Designing a minibinder against a TIGR04076 family protein

Target, a TIGR04076 family protein: MSGAGSAEGAGRHGGDVTELADLRIVVDRIEGRSVCGMSPGDWCEVTHSSRLRIPDGGHFCLYALAAALPLIPAKQRALDPGDWLAQDAEVACPDPEERLVMRIERTGTRRLPTEDLT

Starting binder: SNEYLTLDEAIKVAVEYFKEQGEYSEKAEEMARLMLENFFENNKVKSIPRYYAIHFAEVVILAQEKFQ

The predicted pose of the binder on its target:
């Protein structure tokens, strides 16, 4: 019931919202010898556009993450249902001895103020 | 750009990138081929954006510098 003060002057497209998918990058399989200390089922997560999270006490190989990077922005956007990126995408690590393959899952969507995105 | 590449084209782009960077080797080509073949087969795609092929080549270069 309190009156609102002037809200003028923000000016930053204050109502604009962008809807982005949260992603989980999961080690799907390792068909060779792991050299990065990861196991199938290990994961990292990207939320809020760019926040990378790893389970407490866990790790995720930097080069495995680097291999997945080009799909992250592409899978975060709104996608037509027929787009192959709407499905779980798979990316192999570059090490032929390890033969590690990750799956990148869209785990849900999140509404974010557009001005908070980089 | 928005150029889309078939598997063979993506491999050629990666190899050309290695040569432009002075990083070509048969091993680097093998690593990029593994990533690209897996990508096309497991995702059931017929083409990918050019920048994916370039990025995969860059990851190979970085991996070789860090792991020998």
């Amino acid at each position: 019931m309190s009156g609102a003060g002037s809200a003028e002057g923000a000016g930053r497209h204050g109502g604009d919202v962008t809807e982005l998918a949260d992603l989980r990058i999961v080690v799907d399989r390792i068909e060779g010898r792991s050299v990065c200390g990861m196991s199938p089922g290990d994961w990292c997560e990207v939320t809020h556009s760019s926040r990378l999270r790893i389970p407490d006490g866990g790790h995720f190989c930097l080069y495995a993450l680097a291999a997945a990077l080009p799909l992250i922005p592409a899978k975060q956007r709104a996608l037509d249902p027929g787009d192959w990126l709407a499905q779980d995408a798979e990316v192999a690590c570059p090490d032929p001895e390890e033969r590690l393959v990750m799956r990148i899952e869209r785990t849900g969507t999140r509404r974010l103020p557009t001005e908070d995105l980089t | 750009s928005n150029e889309y590449l078939t598997l063979d084209e993506a491999i050629k782009v990666a190899v050309e990138y290695f040569k432009e960077q002075g990083e070509y080797s048969e091993k680097a080509e093998e690593m990029a081929r593994l990533m690209l073949e897996n990508f096309f087969e497991n995702n059931k795609v017929k083409s990918i954006p050019r920048y994916y092929a370039i990025h995969f080549a860059e990851v190979v270069i970085l991996a070789q510098e860090k792991f020998q």

Nothing here is measured: every structure and every effect on binding is a prediction.

1. What does K27→L/L34→E/Y52→K do to the starting binder, whose K27 and L34 touch target P96 and whose Y52 rests on target P70? Result: The variant underperforms in silico and cannot be placed reliably on the target. The new charges may be poor partners for nonpolar proline rings.

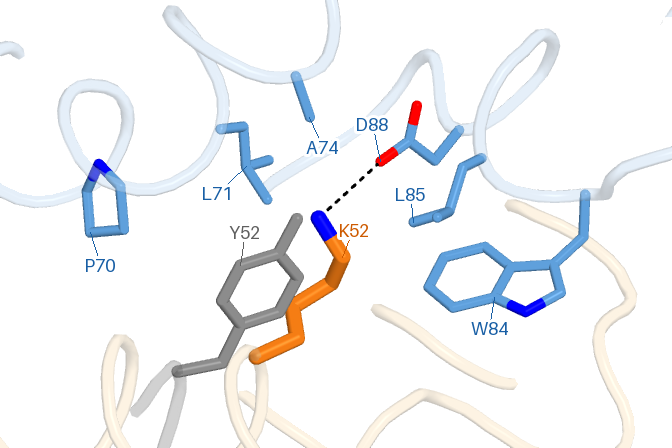
Y52→K near target P70, L71 and W84, with the old side chain gray, the new one orange and target residues blue. These views use one predicted model apiece and draw its polar contacts as dashes; the text goes by what most predictions agree on, which may be fewer bonds.

2. What about Y52→T alone, trading the binder's ring on target P70 for a short, uncharged side chain? Result: This is predicted to weaken binding, and no dependable pose emerges. Threonine probably lacks the reach and flat face that let tyrosine cover a proline.

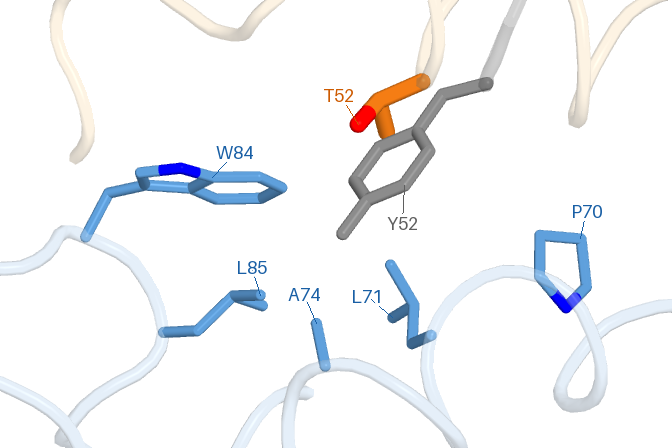
Y52→T beside target P70, L71 and A74.

3. How does L34→E/F39→P/N43→D fare? Binder L34 meets target P96, F39 sits against target L71, W84 and V91, and N43 touches target W84 and A89 while hydrogen-bonding to the E90 backbone. Result: It comes out behind in the prediction, its placement uncertain. Proline may disrupt the binder's second helix, and the new acids may be unwelcome near acidic target residues.

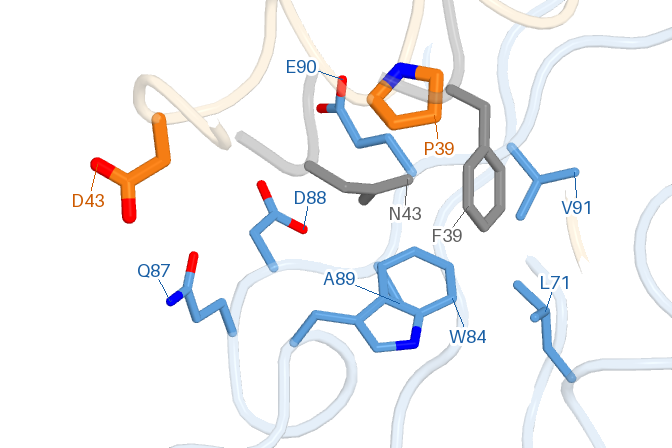
F39→P/N43→D among target L71, W84, E90 and V91.

4. What follows from F39→L/F56→Q/F67→K? Binder F39 lies on target L71, W84 and V91, F56 grazes target A67, P70 and V91, and F67 meets target Y63. Result: The set is predicted to diminish binding and gives no trustworthy pose. Removing three aromatic rings together may cost too much nonpolar packing.

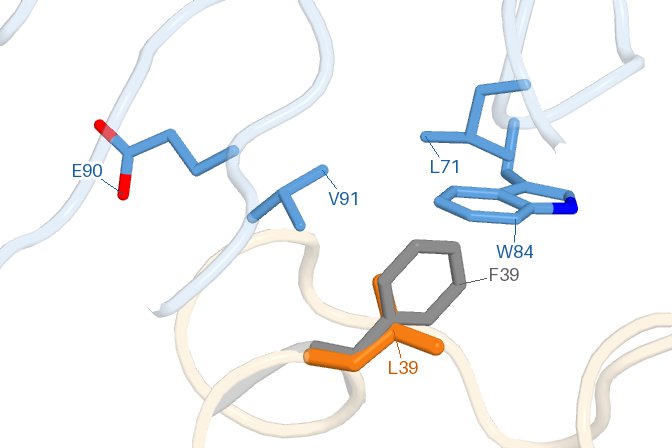
F39→L facing target L71, W84 and V91.

5. Binder K66 and F67 both lean on target Y63, so what does K66→S/F67→L change? Result: The prediction is about level, and the starting binder remains the current lead. S66 touches and hydrogen-bonds to target Y63, while L67 makes no lasting contact, so gain and loss may cancel.

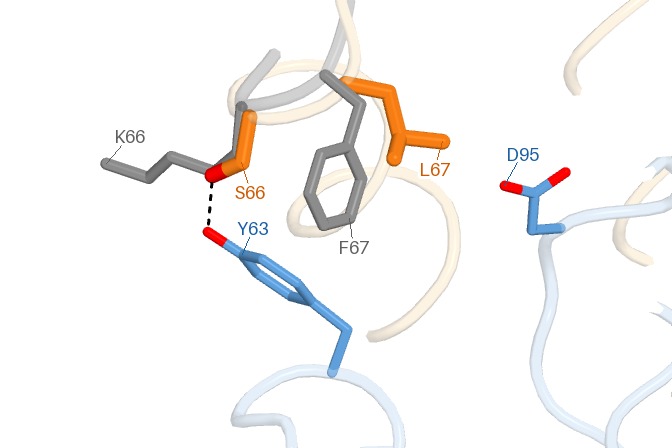
K66→S/F67→L near target Y63 and D95.

6. What happens with K27→E/N43→A, given that binder K27 touches target P96, and N43 meets target W84, A89 and the E90 backbone? Result: The pair underperforms in silico, with no reliable placement. Alanine has no side-chain group to hydrogen-bond with that backbone, a plausible cost, though the charge reversal could also matter.

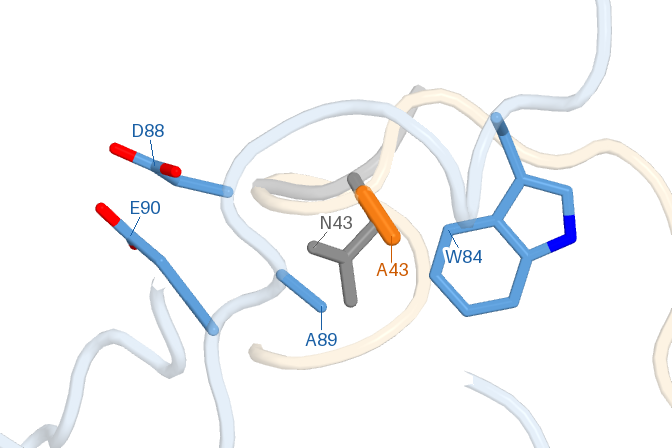
N43→A, laid onto the earlier design's pose, near target W84, A89 and E90.

7. Where does M31→K/V60→G/K66→S land? Binder M31 covers target P94 and P96, V60 brushes target P94, and K66 touches target Y63. Result: It comes out behind in the prediction, and its pose is unresolved. Since S66 is tolerated in step 5, suspicion falls on the charge beside the prolines or on glycine loosening the third helix.

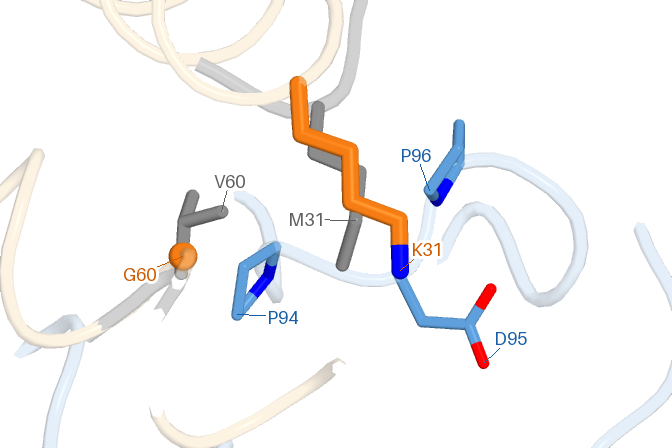
M31→K/V60→G by target P94, D95 and P96.

8. What does N38→Y/V45→P do, where binder N38 touches target A92 and V45, in a loop, touches target W84? Result: The pair is predicted to strengthen binding and becomes the current lead. Y38 reaches target E31, A92 and V101, hydrogen-bonding to E31, while P45 stays on target W84. Wider coverage or a stiffer loop could be responsible; this step does not separate them.

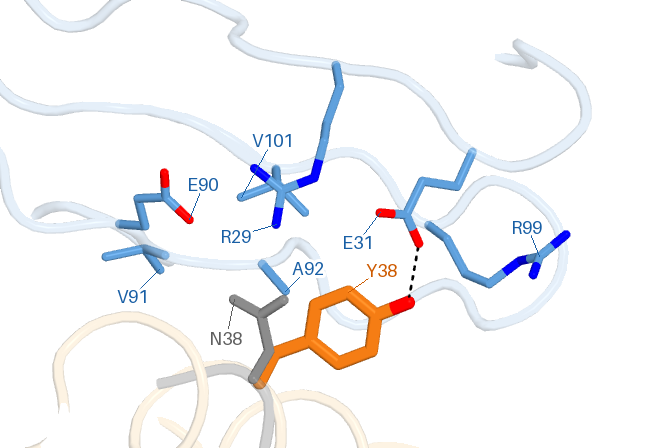
N38→Y among target E31, E90, A92 and V101.

9. Binder L34 rests on target P96, so how does the bulkier L34→W fare? Result: It outperforms the current lead in silico and is carried forward. W34 spreads over target A92, P94, P96, R99 and V101 and hydrogen-bonds to the C93 backbone. Binder Y38 trades its hydrogen bond to target E31 for one to E90, and binder N42 loses its own to E90. Tryptophan seems to suit this patch by pairing a broad ring with a hydrogen-bond donor.

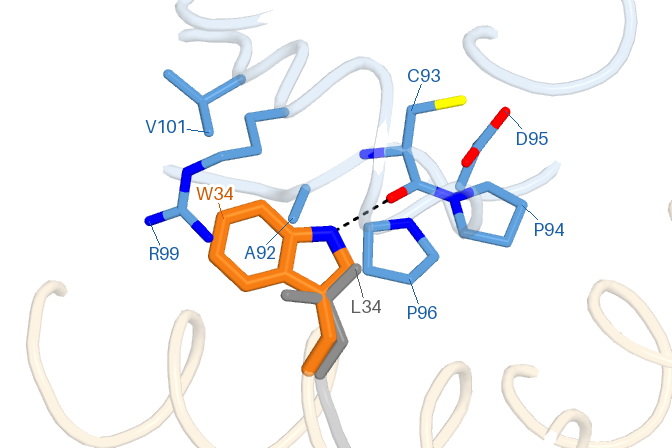
L34→W with target A92, C93, P94, P96, R99 and V101.

10. What about E30→Q/A63→I, at binder positions touching target P96 and P94, respectively? Result: The variant comes out far behind in the prediction and has no dependable pose. Branched isoleucine may crowd a spot where alanine fits, although E30→Q could share the blame.

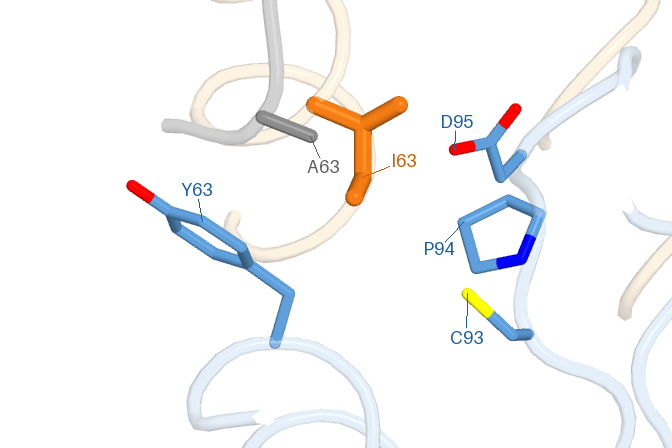
A63→I near target Y63, P94 and D95.

11. What does F56→Q do by itself, replacing a binder ring that only skims target A67 and P70? Result: Predicted binding is essentially unchanged, and the mutation is not kept. Q56 skims the same residues. Elsewhere, binder I48 and P49 gain contact with target W84, while binder F39 leaves target L71 and V91. The ring at 56 appears dispensable.

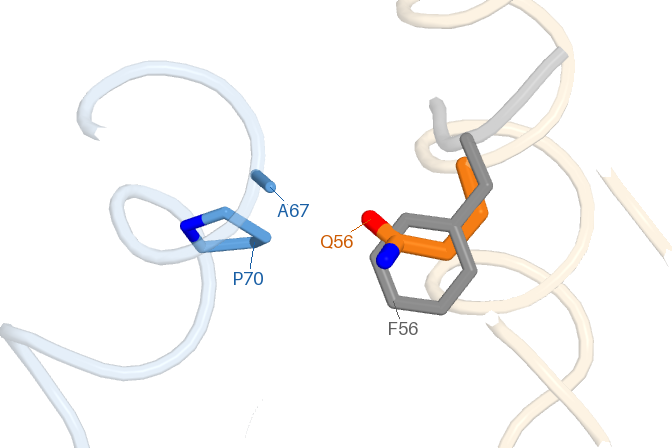
F56→Q beside target A67 and P70.

12. And A63→L alone, enlarging the binder's methyl group against target P94? Result: The mutation is predicted to weaken binding. L63 touches target Y63, P94 and D95, so the wider contact does not explain the loss. Taken with step 10, this suggests that bulk here keeps the helix from seating comfortably.

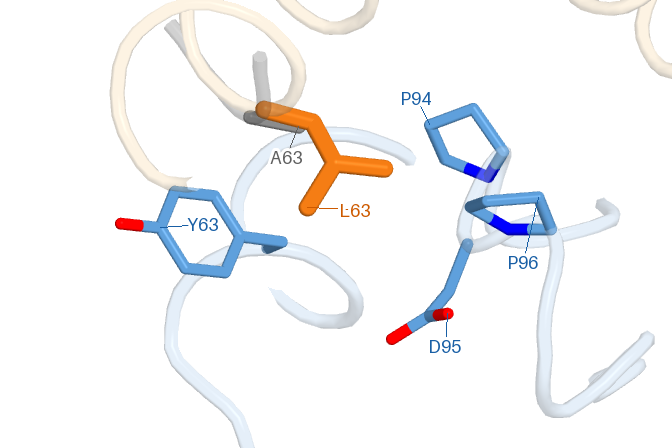
A63→L against target Y63, P94 and D95.

13. How does F56→L/V59→Y turn out, when binder F56 grazes target A67 and P70, and V59 nestles against target A66, A67 and P94? Result: It underperforms badly in silico, leaving its placement unclear. Because position 56 tolerates losing its ring, the likelier cause is a tyrosine too large for valine's space.

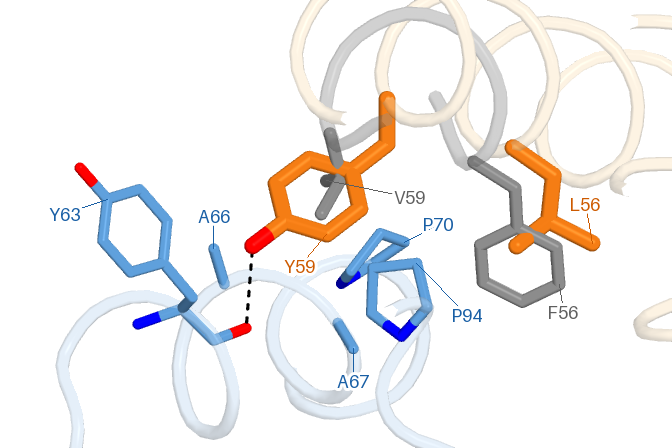
F56→L/V59→Y near target A66, A67, P70 and P94.

14. What comes of Y38→A/F39→M/N43→S? Binder Y38 hydrogen-bonds to target R29 and E90 and covers E90, V91, A92 and V101. Binder F39 meets target L71, W84 and V91, and N43 meets target W84, A89 and E90. Result: It roughly ties the current lead in silico and is set aside. A38 hardly reaches target A92, but M39 keeps phenylalanine's partners and S43 preserves the hydrogen bond to the target's E90 backbone. New bonds from binder N42 to target R29 and E90 may compensate for the missing tyrosine.

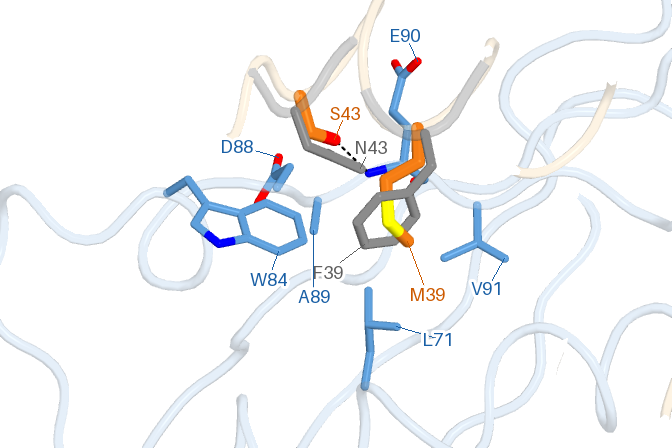
F39→M/N43→S among target L71, W84, E90 and V91.

15. What if Y38→V alone replaces that binder tyrosine, with its hydrogen bonds to target R29 and E90? Result: The prediction hardly moves, so Y38 stays. V38 retains contact with target A92 and V101, and binder N42 regains its bond to target E90. Modest nonpolar packing seems sufficient when a neighbor supplies the polar contact.

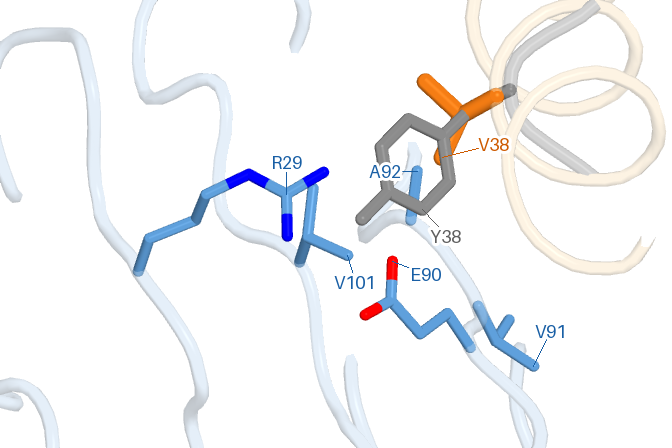
Y38→V near target R29, E90, A92 and V101.

16. What is the effect of Y51→F, removing the hydroxyl from a binder ring that just brushes target P70? Result: The two designs perform about equally in silico, and the current lead stands. F51 touches the proline just as lightly, suggesting that the hydroxyl contributes little.

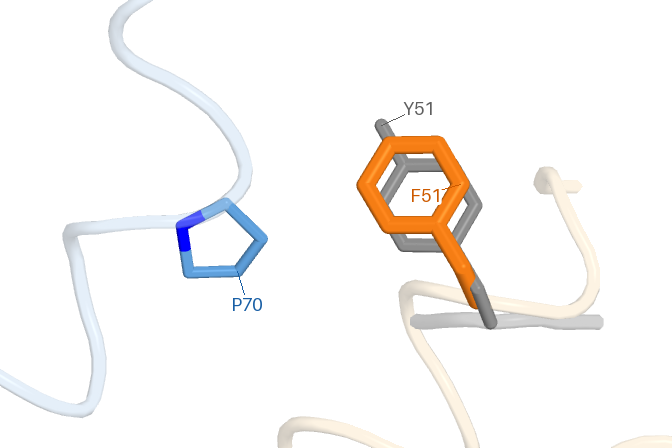
Y51→F beside target P70.

17. Where does E30→V/N42→H/V60→W land? Binder E30 touches target P96, N42 touches target E90, and V60 grazes target P94. Result: The combination is predicted to diminish binding sharply, and no reliable pose is found. Tryptophan may overfill the space by the target's P94 loop, but none of these mutations is tested alone.

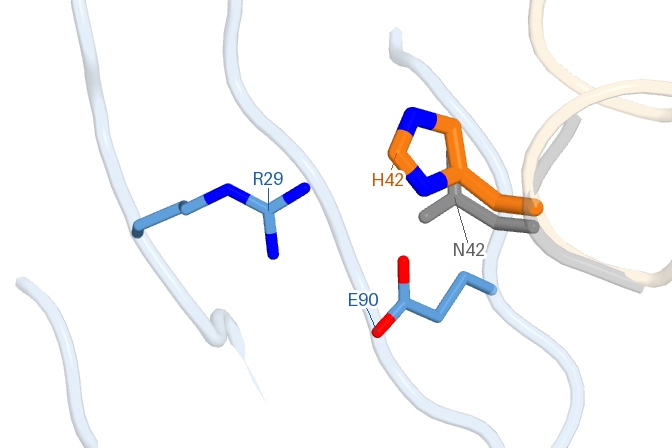
N42→H near target R29 and E90.

18. What does S47→R/F56→Q/Q64→D do, when binder S47 and Q64 have no persistent target contact and F56 only skims target A67 and P70? Result: It is predicted to boost binding and becomes the current lead. Q56 now lies against target A67 and hydrogen-bonds to its backbone, while R47 and D64 still lack steady partners. Binder P49, Y51 and A63 gain contact with target W84, P70 and Y63, respectively; binder W34 leaves target P94, and F39 leaves target L71 and V91. Since F56→Q alone is neutral, the gain seems to need one or both new charges, perhaps through a shift in how the binder sits.

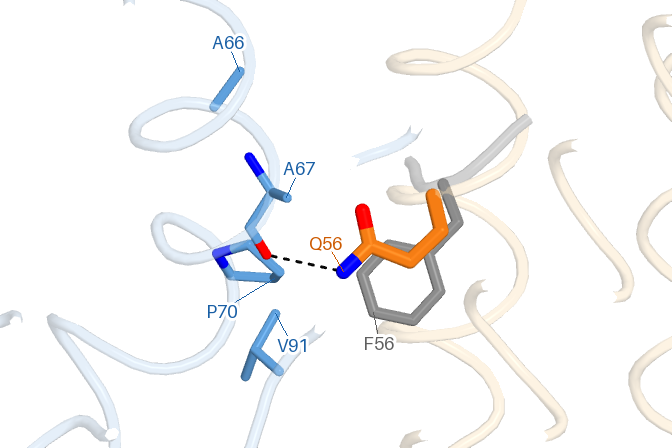
F56→Q with target A66, A67, P70 and V91.

The best design overall comes from step 18, carries L34→W/N38→Y/V45→P/S47→R/F56→Q/Q64→D, and comes out far ahead of the start in the prediction, with a confidently modelled interface.

Final binder: SNEYLTLDEAIKVAVEYFKEQGEYSEKAEEMARWMLEYFFENNKPKRIPRYYAIHQAEVVILADEKFQ

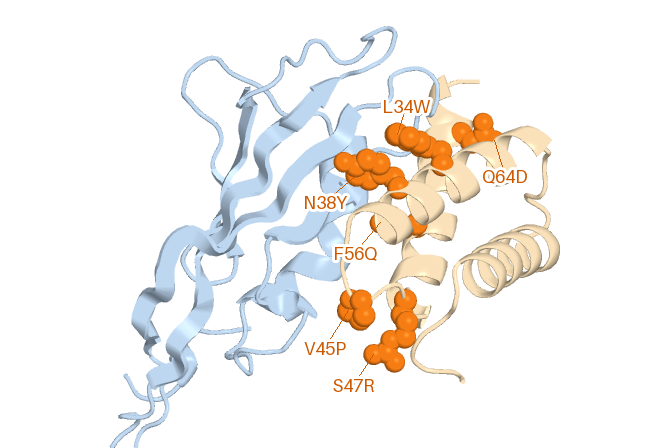
The whole final complex, with the target pale blue, the binder pale orange and side chains that differ from the start as orange spheres.

What, then, does this target want from a binder? The predictions favor nonpolar cover for its P94–P96 loop, supplied by binder M31, M35 and W34. Tryptophan at 34, which also hydrogen-bonds to the target's C93 backbone, is the only gain traced to a single mutation. Binder position 38 covers target A92 and V101 about as effectively with valine as with tyrosine.

Around target W84, the favored designs have phenylalanine or methionine at binder position 39 and proline at 45, with asparagine or serine at 43 to bond to the target's E90 backbone. Along the binder's third helix, they keep Y52 on target P70 and small nonpolar residues at 59 and 63 against target P94. Binder Q56 accompanies a gain only alongside R47 and D64.

The predictions argue against shortening binder Y52 to threonine or enlarging binder A63. Less certainly, because the mutations come in groups, they also disfavor bulky rings at 59 and 60, charges at 31 and 34, and proline or glycine within the contacting helices.